A binder for this site on 6-carboxy-5,6,7,8-tetrahydropterin synthase from Microbacterium sp. RURRCA19A faced a mixed surface. Histidines, charged side chains and backbone groups called for polar partners, while nearby alanines and a leucine offered nonpolar contact.

Target sequence: MEAKVVRTFKFSAAHSISGLPSGHKCSRLHGHSYRVEVEIAGLVDDVGMVIDFGELQWIQSFLDNTVDHRTLNDVVSVNPTSELLAHWLWGEINQWLAHRPERERIQTLSVTMSESAGTRATYGRDL

Starting binder, an 87-residue miniprotein: QNPDYYAFDTYYIDADGERRRMIFFQNRETGTILMGHIDADDNATLYIRDADGNLSEEDITVEELEEIFRRLKEEKGVEFQTYDDYR

Predicted complex (target, then binder):
Amino acid sequence: MEAKVVRTFKFSAAHSISGLPSGHKCSRLHGHSYRVEVEIAGLVDDVGMVIDFGELQWIQSFLDNTVDHRTLNDVVSVNPTSELLAHWLWGEINQWLAHRPERERIQTLSVTMSESAGTRATYGRDL
Amino acid sequence: QNPDYYAFDTYYIDADGERRRMIFFQNRETGTILMGHIDADDNATLYIRDADGNLSEEDITVEELEEIFRRLKEEKGVEFQTYDDYR
């Protein structure tokens, strides 16, 4: 049986976006409270789970220790757009999944970054 | 202005669609960050990330939060950039 599990995380941070036209609003340092959505799809195990939701808790601790209440430009190596942050976090989760027994049943991983209601950026990939 | 000081006072929309205000000061020389959050009901919280990277949180009044950042402006000679964040 195929199923999809979703867990949401949050952090607040300041950022600026480089490479924009002079005077663009997003080139100035400003802040957001981000919503992060992690979606994992795959085959359920013998008890009917794709992955235990509790196994994803480390993602919140990781965000707390790397990006939360910080300036993103100082702590991530990518231009901190929602798209590139989603790709960045996707890479961290994919690396963790590679060492998990659940990995063989997992079919897709998607990370969604939202800076505000009504906007979001997703990086998702079949594994 | 000291190039190690960043400061802003902006509004933003959170992921639940609520308008919020963030007042921010960073000293990049020490690594200290002060981040004030004000929600739509005027509940204010001050977050301080200190030079060792520890985060503290304190609920305060909007007036107390504004006084803290006003004093930083005066003591550090820093301008707080103010703009609406529409996205």

All structures and outcomes here were computed, not measured, so every binding verdict is a prediction from a modeled interface. Substitutions always refer to the binder, and each mutant was built on and compared with the baseline, the best design up to that point.

## Mutant 1: F8K

F8, in the binder's first strand, lay against the target's A14, L29, H30 and G31. With lysine there, predicted binding was sharply reduced. The complex could not be modeled with confidence, but a charged, flexible chain was probably a poor substitute for a ring on this patch.

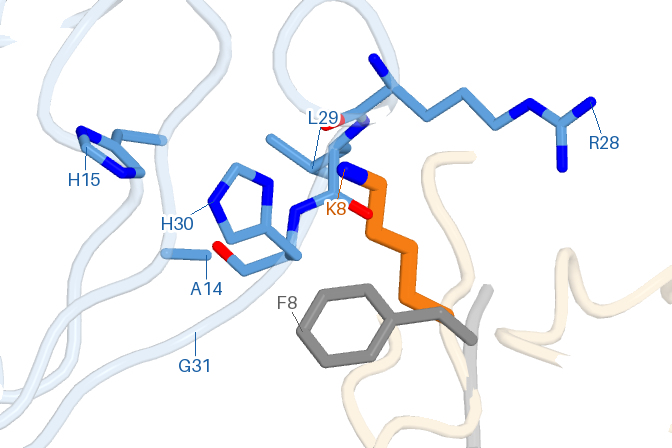
F8K laid onto the earlier design's pose near target A14, L29, H30 and G31, with the old side chain gray, the new one orange and target residues blue. The close-ups each come from a single predicted structure, whose polar contacts are dashed; the text follows the consensus of the predictions, so the two can differ.

## Mutant 2: T10Q

T10, further along that strand, had no consistent target partner. Glutamine improved predicted binding and entered the baseline. It rested on the target's G31 and hydrogen-bonded to its backbone, suggesting that the longer side chain reached a polar group that threonine could not.

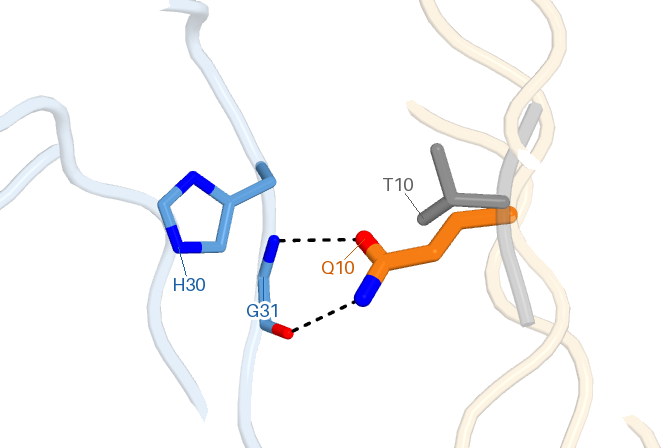
T10Q beside target H30 and G31.

## Mutant 3: A15P/M35F

Binder A15, in a loop, touched the target's S114 and S116, while M35, in strand 3, met target H69. The pair was predicted to strengthen binding, and both were carried forward. P15 nestled against target S33, Y34, R35, S114 and E115, with a backbone hydrogen bond to R35. F35 covered target A13, H69 and R70. A stiffer loop and a broader nonpolar face may each have helped, but neither was tested alone.

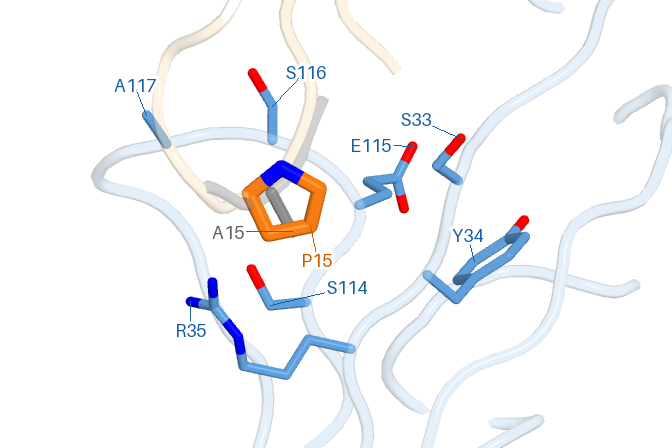
A15P among target S33, Y34, R35, S114 and E115.

## Mutant 4: Q10M/R20H

Q10 held the backbone of target G31, and R20, in strand 2, only grazed target S33. Predicted affinity was lower. M10 lay against target H30 and G31 without the hydrogen bond, while H20 remained marginal. Losing the amide was the likelier cause, though the substitutions were not separated.

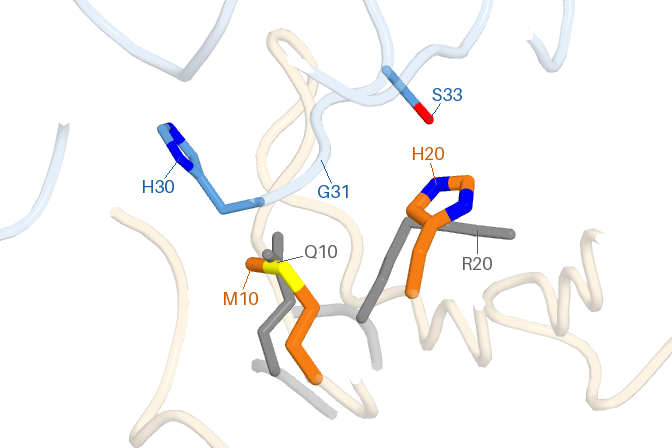
Q10M/R20H near target H30, G31 and S33.

## Mutant 5: L55K/E58R

In strand 5, L55 leaned on the target's H69 and E58 had no regular partner. This mutant underperformed in silico. K55 bonded to the backbone of target D64 instead, and R58 stayed unengaged. The new bond may not have repaid the lost cover over H69.

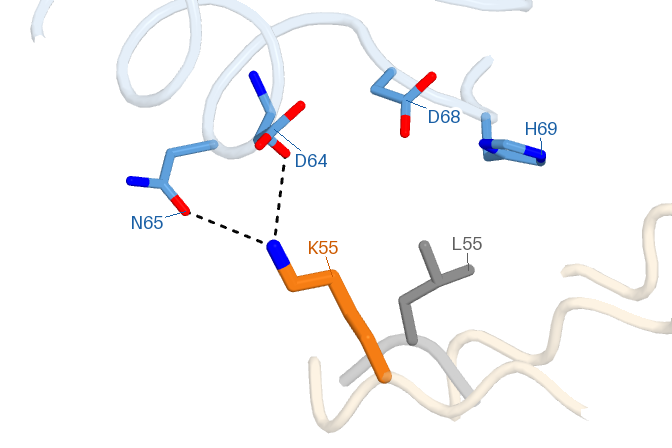
L55K near target D64, D68 and H69.

## Mutant 6: H37E

H37, in strand 3, hydrogen-bonded to target H69. Glutamate was predicted to be tolerated, without displacing the baseline. It also bonded to H69 and sat against it, so either polar side chain apparently served.

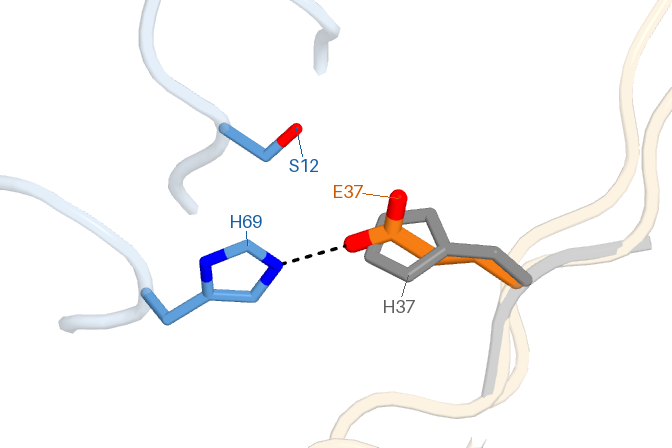
H37E with target S12 and H69.

## Mutant 7: D16E

The loop residue D16 formed a salt bridge with target R35. Predicted binding was essentially unchanged. E16 kept the bridge, suggesting that the pairing could accommodate an extra methylene.

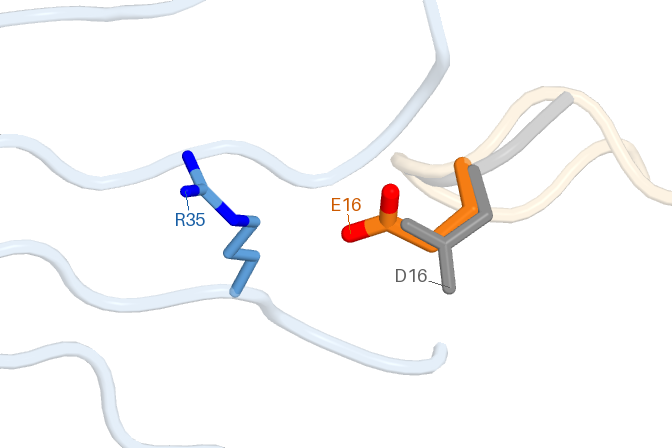
D16E beside target R35.

## Mutant 8: Y86K

Y86, in the binder's tail, rested on target K25. The swap was predicted to be tolerated. K86 found no lasting partner, so the tyrosine contact probably contributed little.

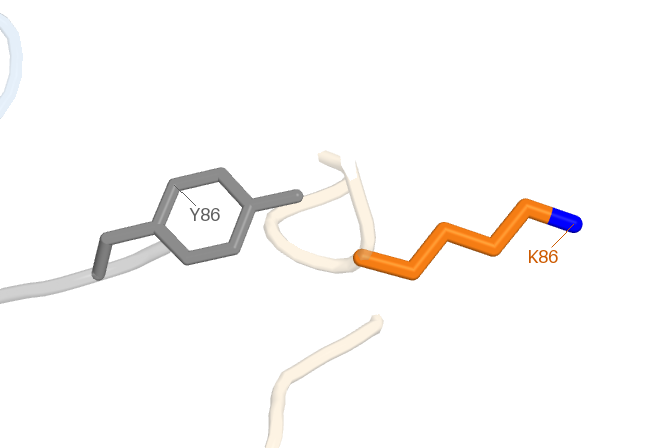
Y86K, with the old binder laid onto the new pose and no target residue close enough to draw.

## Mutant 9: F24W

F24, in strand 2, sat on target A14 and L29. Tryptophan was predicted to be severely damaging. It kept A14 but traded L29 for target A13, H69 and R70. Binder F35 lost A13 and R70, and H37 lost its bond to H69, suggesting that the larger ring crowded its neighbors.

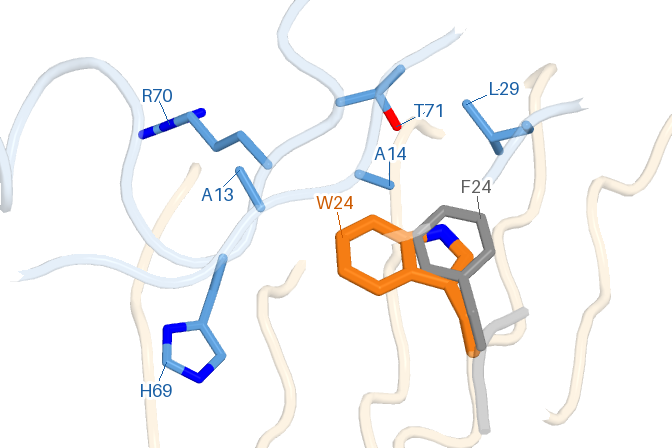
F24W among target A13, A14, L29, H69 and R70.

## Mutant 10: R87Q

The terminal R87 only skimmed target H32 and E115. Glutamine left predicted affinity about level. It merely brushed target S116, consistent with a peripheral position.

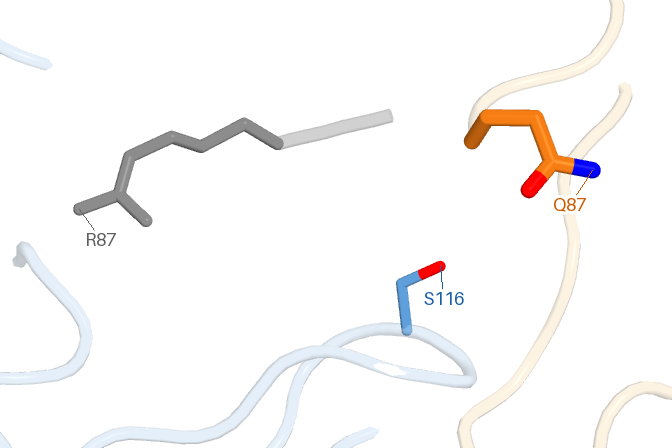
R87Q near target S116, with the old binder laid onto the new pose.

## Mutant 11: Y47F

Y47, in strand 4, lay against target H69. Removing its hydroxyl left predicted binding much as before. F47 made the same contact, so the hydroxyl appeared dispensable.

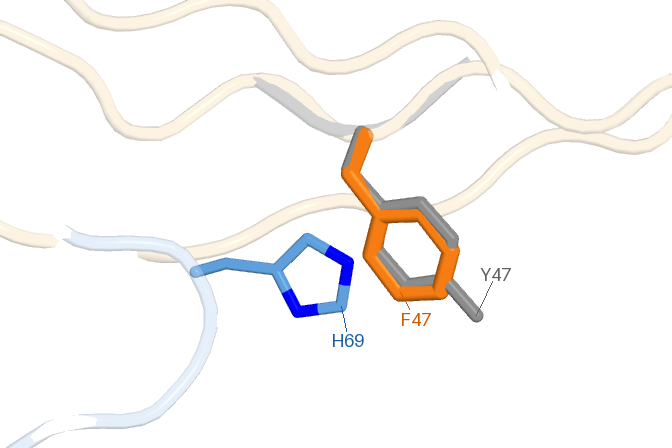
Y47F beside target H69.

## Mutant 12: P15Q/Y47T

P15 fitted against the target's S33 to R35, S114 and E115, and Y47 against H69. Together the substitutions were predicted to be tolerated. Q15 hydrogen-bonded to target S33 and S114 and touched R35 and S116, while T47 still reached H69. Polar bonds may have replaced proline's fit, although opposing effects could also have canceled.

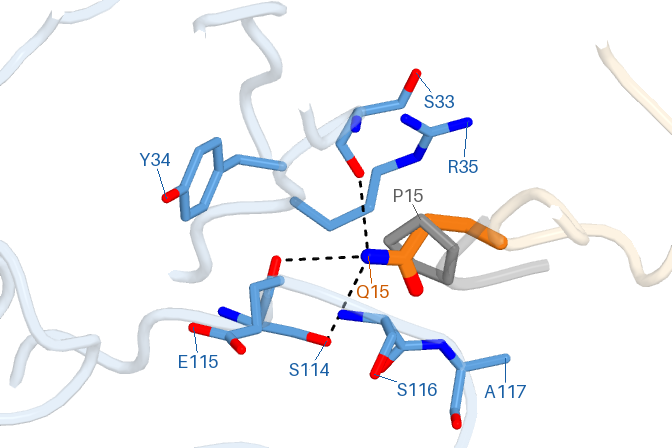
P15Q near target S33, R35, S114 and S116.

## Mutant 13: F24H/D85P

F24 covered target A14 and L29, whereas D85, in the tail, had no steady partner in the baseline. The pair was predicted to weaken binding. H24 hardly reached A14 or L29, P85 grazed target K25, and binder Y83 lost its hold on target L29 and H30. A smaller, more polar ring or a distorted tail could have been responsible.

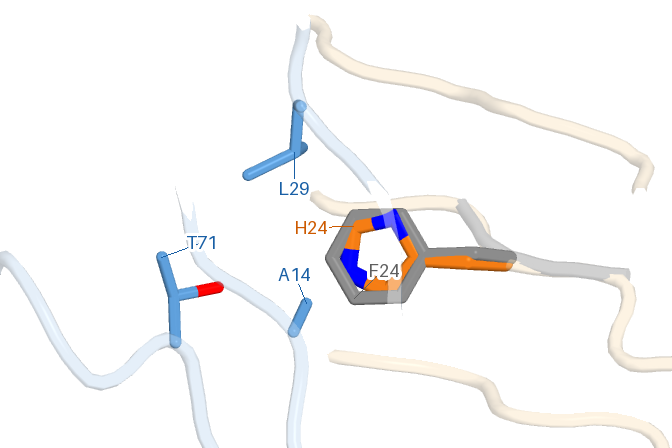
F24H near target A14, L29 and T71.

## Mutant 14: I33V/Y47E

Binder I33, in strand 3, pressed on target R70, and Y47 on target H69. Predicted affinity was much lower. V33 no longer reached R70. E47 bonded to H69 but brought its negative charge close to target D68. Both lost packing and repulsion were plausible causes.

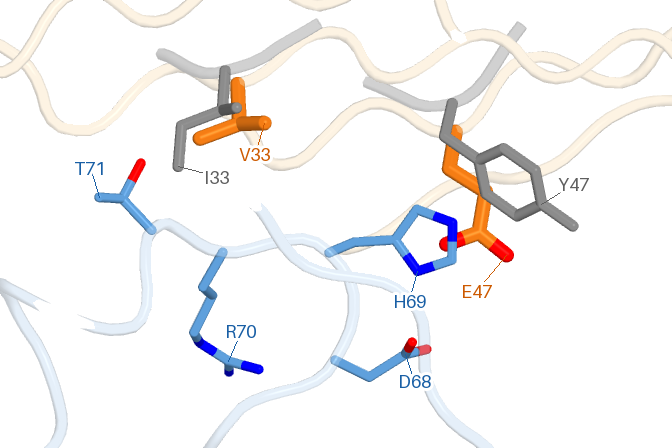
I33V/Y47E near target D68, H69 and R70.

## Mutant 15: Y86I

Y86 touched target K25. With isoleucine, predicted binding was effectively unchanged. I86 contacted target K25, C26 and H30 and made a backbone hydrogen bond to H32. As with lysine, altered contacts at this position seemed to matter little.

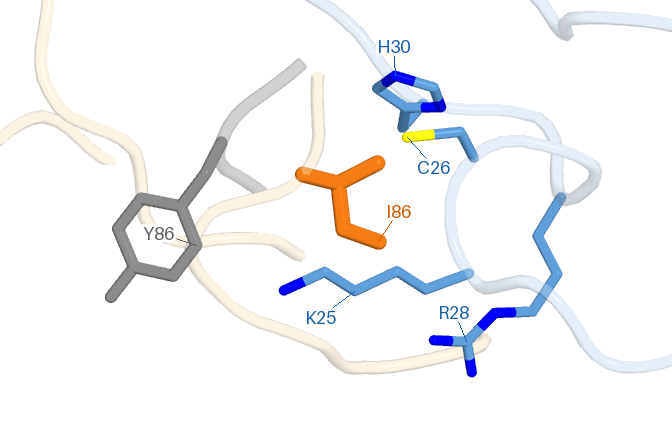
Y86I near target K25, C26 and H30.

## Mutant 16: D4Y/Q81N

D4, in the opening loop, had no stable target contact, and Q81, in strand 6, just brushed the target's R28. The mutant matched the baseline in silico. Neither new residue engaged the target, which probably explained the indifference.

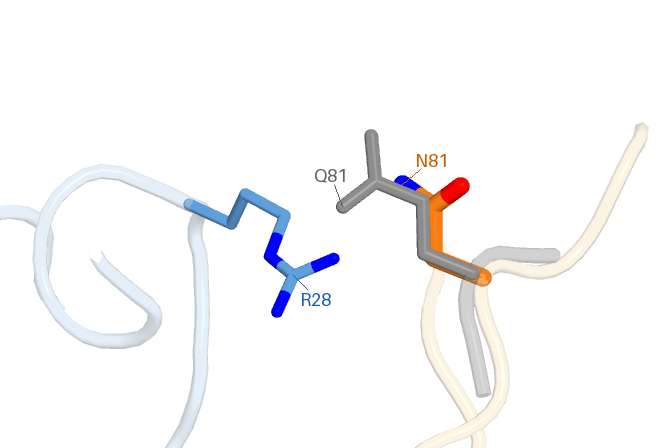
Q81N near target R28.

## Mutant 17: D14E/R28S

Binder D14, in strand 1, shared a backbone hydrogen bond with target A117, and the binder's loop residue R28 formed a salt bridge with target D74. Predicted binding was reduced. E14 bonded to target S33 instead, S28 found no partner, and binder I13 lost its backbone bond to target S116. The cost may have come from the shifted strand, the missing bridge or both.

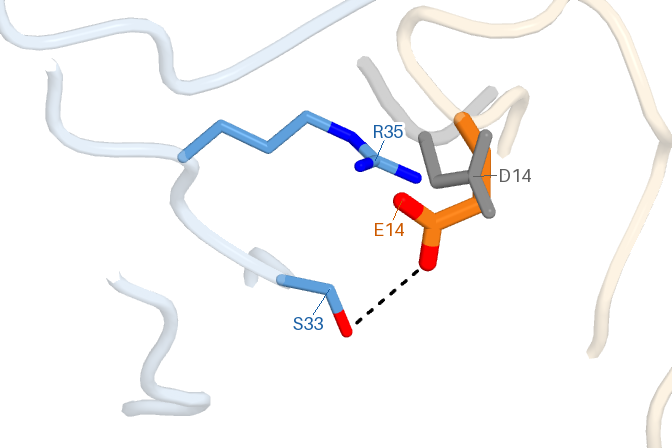
D14E near target S33 and R35.

## Mutant 18: F8L

F8 spanned target A14, L29, H30 and G31. Leucine underperformed in silico. It retained only L29 and H30, so nonpolar character alone was apparently insufficient. Together with the larger predicted loss for lysine, this suggested that the patch suited a broad, flat ring.

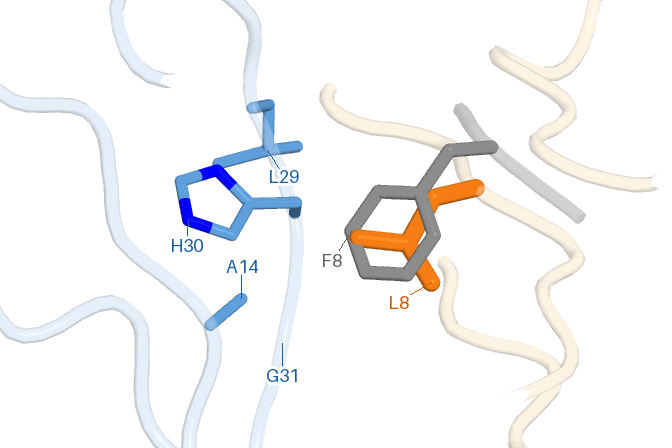
F8L near target A14, L29, H30 and G31.

## Mutant 19: I33Q/D85S

Binder I33 lay along target R70, and D85 had no regular contact. The combination was predicted to weaken binding greatly. Q33 gave up R70 for hydrogen bonds to target T71 and the H69 backbone, while S85 remained unengaged. Both mutants that replaced I33 lost its R70 contact and fared far worse in the predictions, implicating the isoleucine, although each carried another substitution.

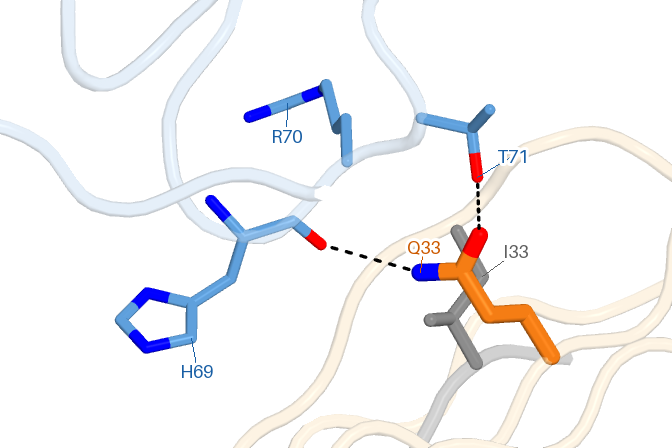
I33Q near target H69, R70 and T71.

## What the predictions favored

The best design was mutant 3, carrying T10Q/A15P/M35F. Its interface was modeled with confidence, and its predicted binding was far stronger than that of the starting binder.

Final sequence: QNPDYYAFDQYYIDPDGERRRMIFFQNRETGTILFGHIDADDNATLYIRDADGNLSEEDITVEELEEIFRRLKEEKGVEFQTYDDYR

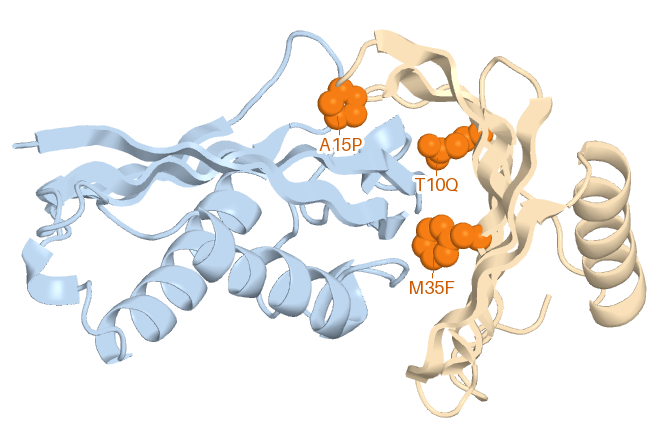
The whole final complex, with the target pale blue, the binder pale orange and side chains that differ from the start as orange spheres.

The predictions favored phenylalanine at binder positions 8 and 24, over the target's A14 and L29, and glutamine at 10, reaching the backbone of target G31. Around target H69 and R70 they favored nonpolar cover from binder I33, F35 and L55, although that evidence came from paired substitutions. Position 47 accepted uncharged residues of different sizes, and position 37 accepted either histidine or glutamate as a partner for H69.

Near target R35, the models accepted proline or glutamine at binder position 15 and either acid at 16. They also leaned toward keeping the binder's D14 backbone bond to target A117 and its R28 salt bridge to target D74. Positions 86 and 87 were permissive.

The changes to avoid, according to the predictions, were a charge or a smaller side chain at 8, a bulkier ring at 24, and probably a polar ring at 24, a shorter or polar residue at 33, or an acid at 47 beside target D68.